A minibinder against an Aspergillaceae CFEM domain protein

The surface covered by this binder centred on one target helix, where serines, a tyrosine and a valine lay alongside two glutamates, and extended onto a neighbouring loop and strands. The target was an extracellular membrane protein from Aspergillaceae containing a CFEM domain, and the binder was a helical miniprotein of 92 residues. All structures and binding changes were computed predictions, not laboratory measurements.

Target sequence: MKLLATFLLLAAAVSACSDPAYRCKNPQGTKSADYSKTVEICSEVADGAKMCYCYGAAEDYCYLENAEKVKKFIDYCKREDPWYAAAC

Starting binder: GEARRLARALLDAIDPLAHILDLALANPEGVRQARRGLRRNARTIRALQRRYRRFRRTTPNLESPSAKRVIFIYRVFAGLHERVVATLRAAN

Predicted structure:
Amino acid sequence: MKLLATFLLLAAAVSACSDPAYRCKNPQGTKSADYSKTVEICSEVADGAKMCYCYGAAEDYCYLENAEKVKKFIDYCKREDPWYAAAC
Amino acid sequence: GEARRLARALLDAIDPLAHILDLALANPEGVRQARRGLRRNARTIRALQRRYRRFRRTTPNLESPSAKRVIFIYRVFAGLHERVVATLRAAN
Repeated sequence: MKLLATFLLLAAAVSACSDPAYRCKNPQGTKSADYSKTVEICSEVADGAKMCYCYGAAEDYCYLENAEKVKKFIDYCKREDPWYAAAC
Repeated sequence: GEARRLARALLDAIDPLAHILDLALANPEGVRQARRGLRRNARTIRALQRRYRRFRRTTPNLESPSAKRVIFIYRVFAGLHERVVATLRAAN
């Protein structure tokens, strides 16, 4: 019951990623910094973007609805060195 | 304006909440550290919740790009806060 209730809360807040989904990463950063940056860039890409759970990485990613949004997300992550975008 | 400032404040609060969640999921010592961290952030969290409610009440066009961005970020902030609380409750 507790595990199921926790799962339902997660499912209501964040669903599993569909392809394509990306995360901003800093090679010398922290998981929380990567998460915060990803939320920031995802919110800037706007329409059609949403946070989702990337099963393979066990972390939240930004789902992007089309190739134009993917390019925008990648470009926005790379605005600062050494940030880059990684696919789910 | 207020949309931009609130979006920044919410993003700033997401960072420590994400770290708190990582601690809560790590081990029993991490759980203790996460509880302390949540207590230290409690006033900020409550203030942001109130500020967001006021933002929604006082913003003429919630469909504007800047308002949509605040709403997006708030959903993440609120969901993250709920995940922290649920994780810490389950650890009891």

On binder helix 1, R8 formed a salt bridge with target E40, D15 hydrogen bonded to target S32, and L11, I14 and A18 lay along the target helix. From helix 3, F72, I73 and V76 supplied nonpolar contacts, while K68, R69 and R83 paired with target D47, E44 and D60, respectively.

The first design carried L25G, and its predicted effect on binding was positive. Neither the leucine nor the glycine at this helix 1 position kept a steady contact with the target, so the contacts did not explain the gain. Glycine may have eased the turn into the following loop. L25G became the baseline.

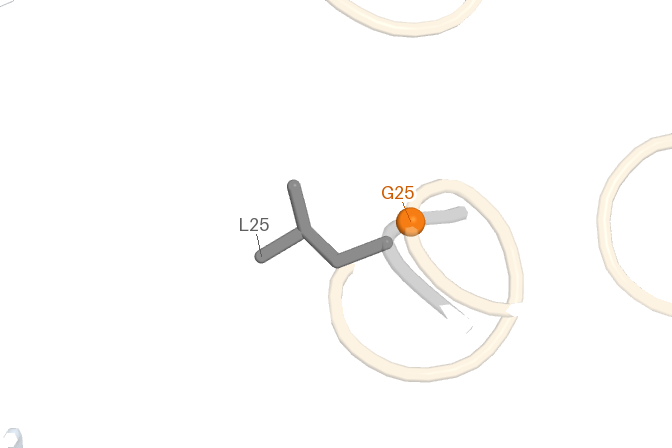
L25G is shown with the old side chain gray and the new one orange; target residues, blue in close-ups, are too distant to be drawn here. Each close-up shows one of several predicted models, with close polar atoms joined by dashes; the text follows the consensus of the predictions, so the two can differ.

D22W was predicted to make the binder stick far less tightly than the baseline. On helix 1, D22 had only grazed target K31 and S32, and with tryptophan there the binder could not be placed with confidence. A bulky ring probably suited this polar edge poorly compared with a small acid near a lysine. The edit was dropped.

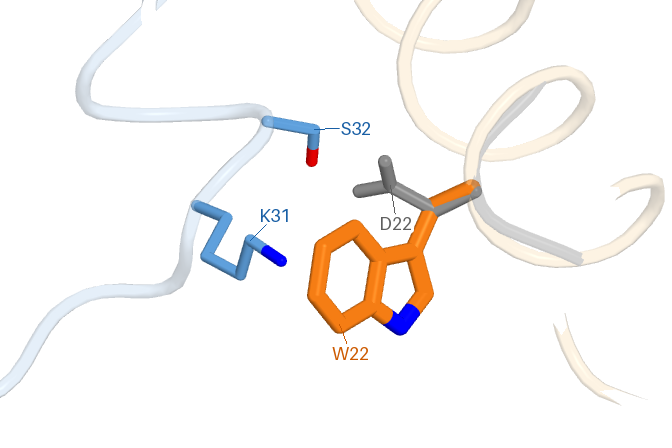
D22W, laid onto the earlier design's pose, is shown with target K31 and S32.

With P28E, the binder appeared in the model to bind just as tightly as the baseline. This helix 2 position had no lasting target contact as either proline or glutamate. Elsewhere, binder L80 settled against target Y35, without evident benefit. The baseline kept its proline.

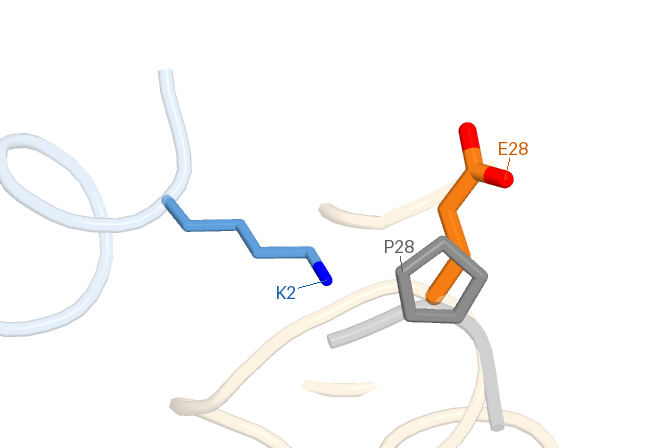
P28E is shown with target K2.

Under P16V/T44V, predicted affinity went up. Position 16 on helix 1 and position 44 on helix 2 made no steady target contact before or after, although binder L80 again came to rest on target Y35. That contact had also appeared with P28E, making it a weak explanation. Replacing proline can restore a helical backbone hydrogen bond, which might have steadied the stretch carrying binder I14 and D15, but neither edit was tested alone. Both joined L25G in the baseline.

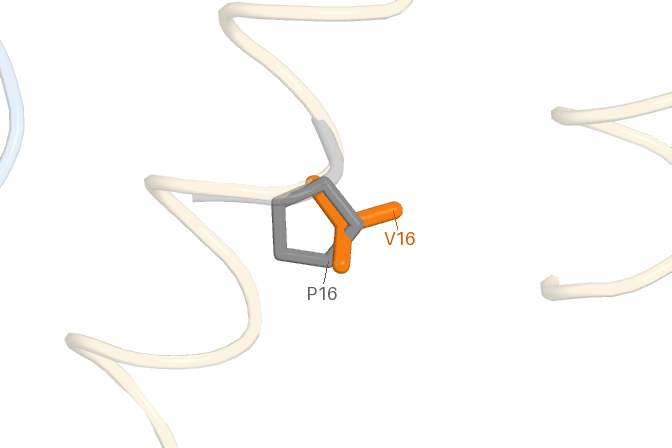
P16V is shown with no target residue near enough to draw.

The N92Q variant was predicted to bind about as well as the baseline. The binder's last residue sat in a loop and engaged the target as neither asparagine nor glutamine, so lengthening the amide side chain apparently reached nothing useful. The edit was not retained.

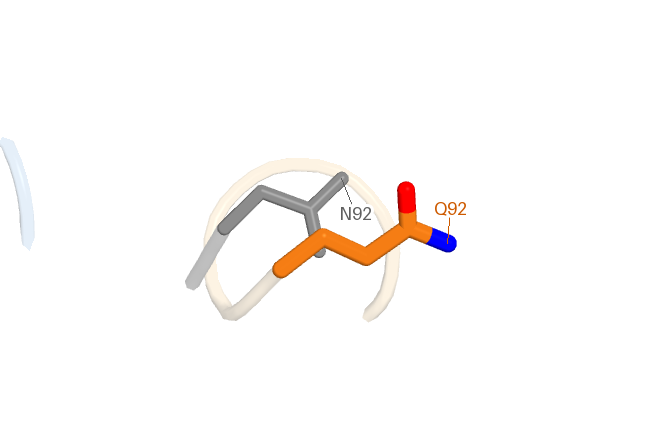
N92Q is shown with no target residue in drawing range.

The computed effect of R8E on binding was negative. R8 on helix 1 had formed a salt bridge with target E40, whereas glutamate found no stable partner. Binder D15 also shifted its hydrogen bond from target S32 to S36, and binder L80 came off target Y35. Replacing an attractive charge pair with two acids was the likeliest cause of the loss, and R8 stayed.

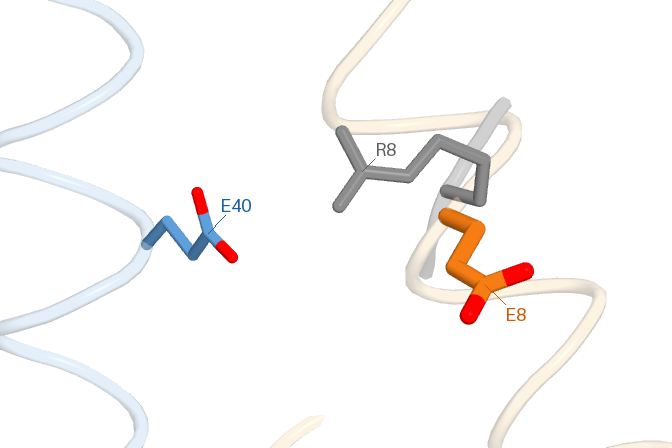
R8E is shown with target E40.

Put simply, A18F left the modelled binder sticking just as before. A18 on helix 1 had rested against target S32 and Y35, and phenylalanine kept both while reaching K31. Binder D22 gained a salt bridge to that lysine, but binder L80 lost its contact with target Y35. There seemed to be room for a ring here, though no net reward for one, and the baseline kept alanine.

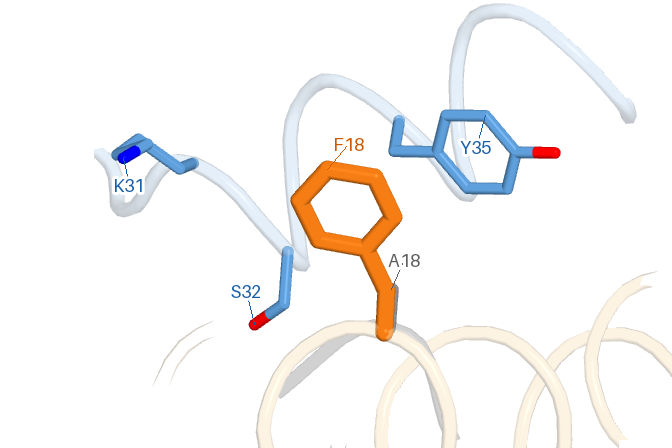
A18F is shown with target K31, S32 and Y35.

With L11Y/G25N, the binder was predicted to bind far less tightly. L11 had nestled against target V39 and E40, while G25, further along helix 1, had no steady contact. No reliable arrangement of the complex emerged for the variant. Tyrosine may have been too large for the leucine's place, and asparagine may have undone the earlier benefit of glycine, but their shares could not be separated. Both edits were discarded.

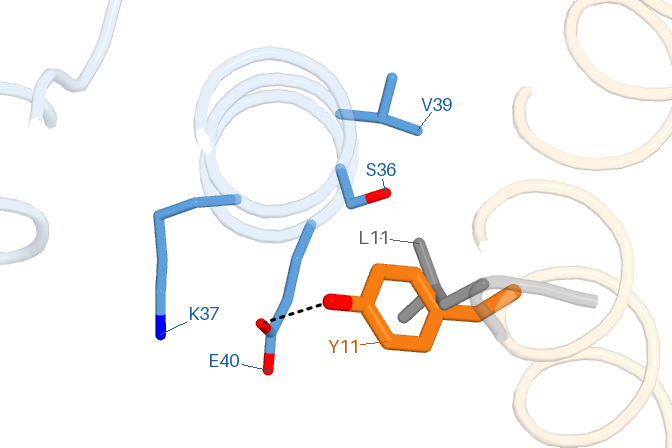
L11Y is shown with target S36, K37, V39 and E40.

Under I14S/R69Y, computed affinity fell sharply. In the baseline, I14 on helix 1 lay against target Y35, S36 and V39. R69 on helix 3 lay along target S43 and E44, hydrogen bonding to the first and forming a salt bridge with the second. The variant's placement was too uncertain to read new contacts. Serine offered much less nonpolar surface and tyrosine no positive charge, so either edit or both could have been responsible. Neither was kept.

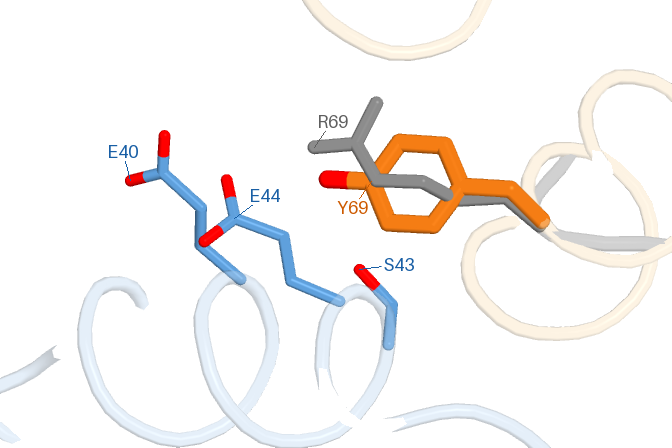
R69Y, laid onto the earlier design's pose, is shown with target E40, S43 and E44.

The F77Y variant was expected to bind about as well as the baseline. Although it followed the interface residue V76 on helix 3, position 77 held no steady contact with either ring, so the added hydroxyl gained no target partner. Binder F72 lost its contact with target M51 at no apparent cost. The baseline was unchanged.

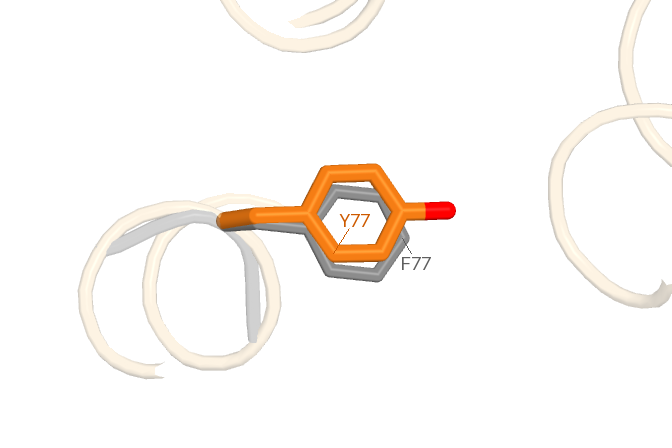
F77Y is shown with no target residue close enough to include.

The predicted effect of F72G/L80I, both on helix 3, was negative. F72 had covered target C42, S43, K50 and M51, whereas glycine only brushed G48 and A49. Isoleucine at 80 met target Y35 as leucine had. Elsewhere, binder R69 lost its salt bridge to target E44 and binder I14 left target S36, while binder D15 moved its hydrogen bond to S36 and binder D22 took over at target S32. Loss of the ring was a plausible cause, particularly as glycine also weakens helices, but a cost from L80I could not be excluded. The pair was rejected.

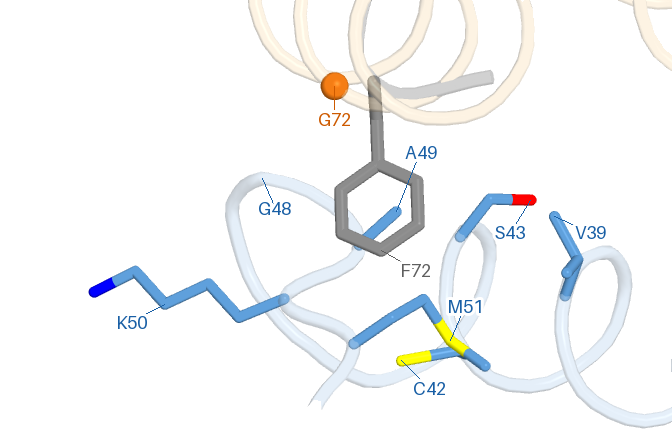
F72G is shown with target V39, C42, S43, G48, A49, K50 and M51.

D15E was predicted to make the binder stick more tightly. On helix 1, aspartate had touched target S32 and S36 and hydrogen bonded to S32. Glutamate gave up that bond, stayed against both serines and added target A33. Since the charge was unchanged, the extra methylene probably allowed a better fit along these small side chains. D15E entered the baseline alongside P16V, L25G and T44V.

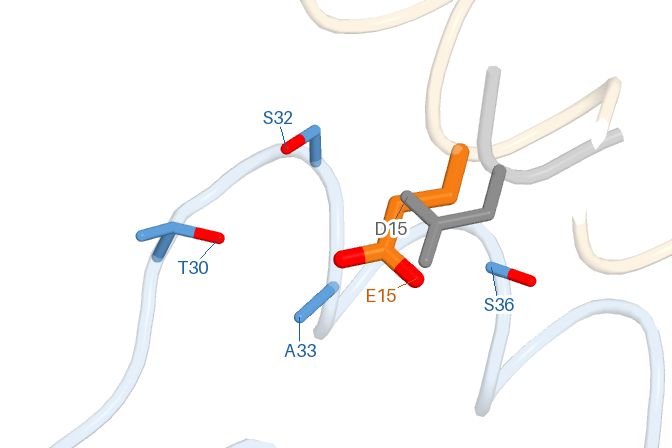
D15E is shown with target T30, S32, A33 and S36.

With E82A, the modelled binder appeared to hold the target just as tightly as the new baseline. E82 on helix 3 had no persistent contact, and alanine came only into glancing contact with target A12. The acid therefore seemed to matter little to the interface, and the edit was not carried forward.

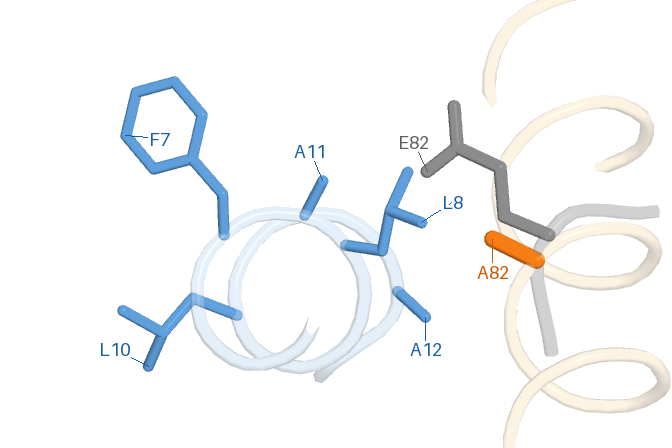
E82A is shown with target F7, L8, L10, A11 and A12.

Under A18Y/A86M, predicted affinity held steady. Tyrosine on helix 1 kept alanine's contacts with target S32 and Y35, added K31, E59 and D60, and hydrogen bonded to E59 and the backbone of D60. Binder D22 again paired with target K31. On helix 3, position 86 exchanged target F7 for L9. The cost of stripping water from polar groups may have offset the new bonds, or the two edits may have cancelled. As with A18F, a longer list of contacts brought no predicted gain, and both alanines stayed.

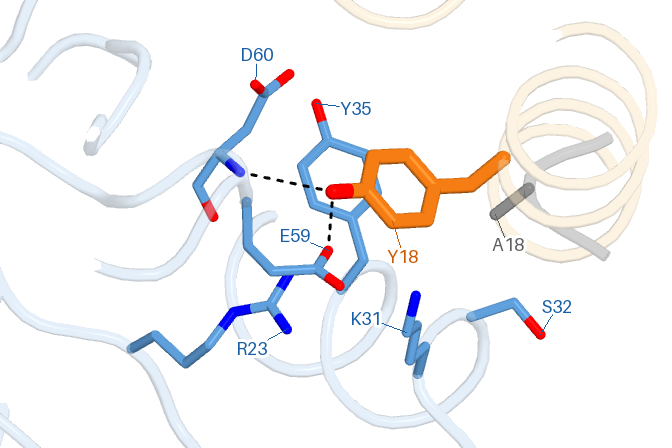
A18Y is shown with target R23, K31, S32, Y35, E59 and D60.

The L80F variant was predicted to bind far less avidly than the baseline. By this stage L80 on helix 3 only skimmed target Y35. Phenylalanine pressed against that tyrosine, and binder I14 lost its contact with target S36. These modest changes did not fully explain so large a drop, though the rigid ring may have crowded a tyrosine already met by binder I14, A18 and V76. Leucine was retained.

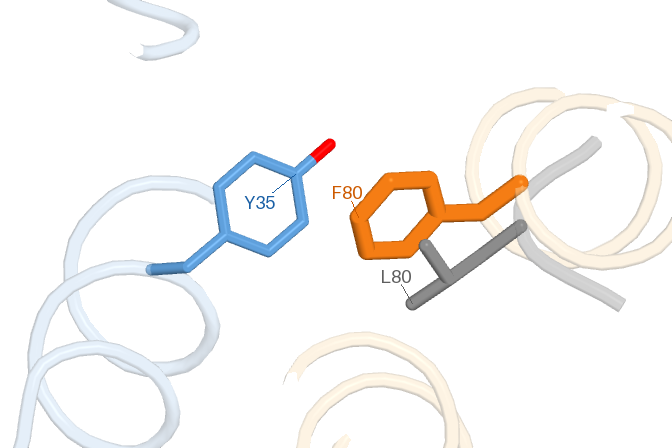
L80F is shown with target Y35.

The computed effect of N27D on binding was neutral. This residue lay in the loop between binder helices 1 and 2 and made no steady target contact in either form. Aspartate has nearly the shape of asparagine, and its charge was presumably too remote to matter. The edit was left out.

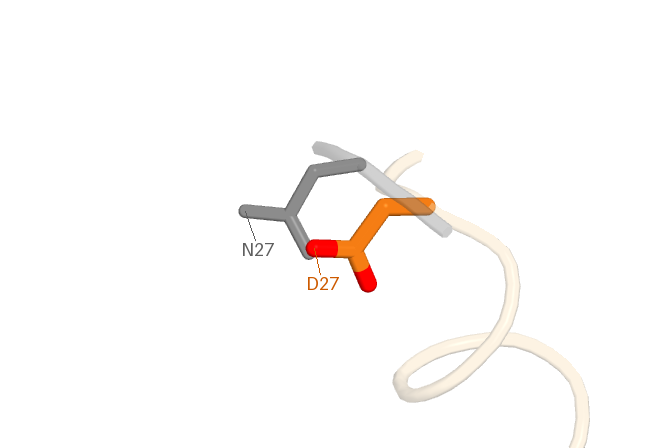
N27D is shown with no target residue near enough to appear.

The best design was D15E/P16V/L25G/T44V, which had a confidently modelled interface and was predicted to bind far better than the starting binder.

Final binder: GEARRLARALLDAIEVLAHILDLAGANPEGVRQARRGLRRNARVIRALQRRYRRFRRTTPNLESPSAKRVIFIYRVFAGLHERVVATLRAAN

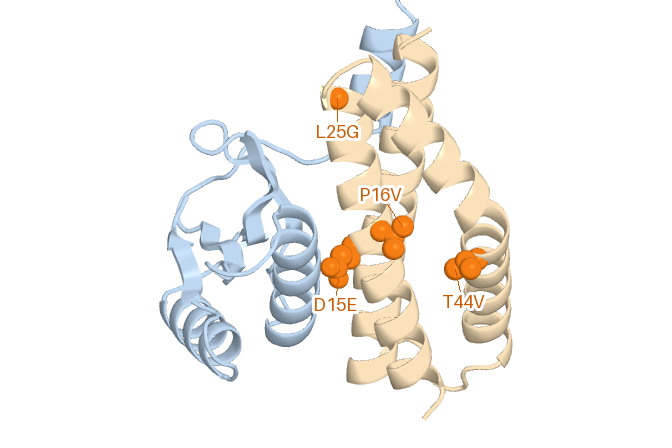
The whole final complex is shown with the target pale blue, the binder pale orange and the side chains that differ from the start as orange spheres.

Taken together, the predictions favored two helices presenting a nonpolar centre flanked by positive charges. Binder L11, I14 and V76 covered the patch around target Y35 and V39 with medium-sized aliphatic side chains, I73 met target S43, and the ring of F72 spanned target C42, S43, K50 and M51. Designs that changed L11, I14 or F72 all lost predicted affinity, though each carried a second edit. Around this centre, binder R8, K68, R69 and R83 paired with target E40, D47, E44 and D60, with only R8 tested alone. At the edge, binder R83 and A86 also met target A11 and F7.

The predictions preferred glutamate to aspartate at binder position 15 and found alanine sufficient at 18, where aromatic rings were tolerated. Away from direct contact, they favored glycine over leucine at 25 and the valines at 16 and 44 as a pair. They argued against an acid at binder position 8, tryptophan at 22 and phenylalanine at 80, and gave no reason to add bulk merely to touch more of the target.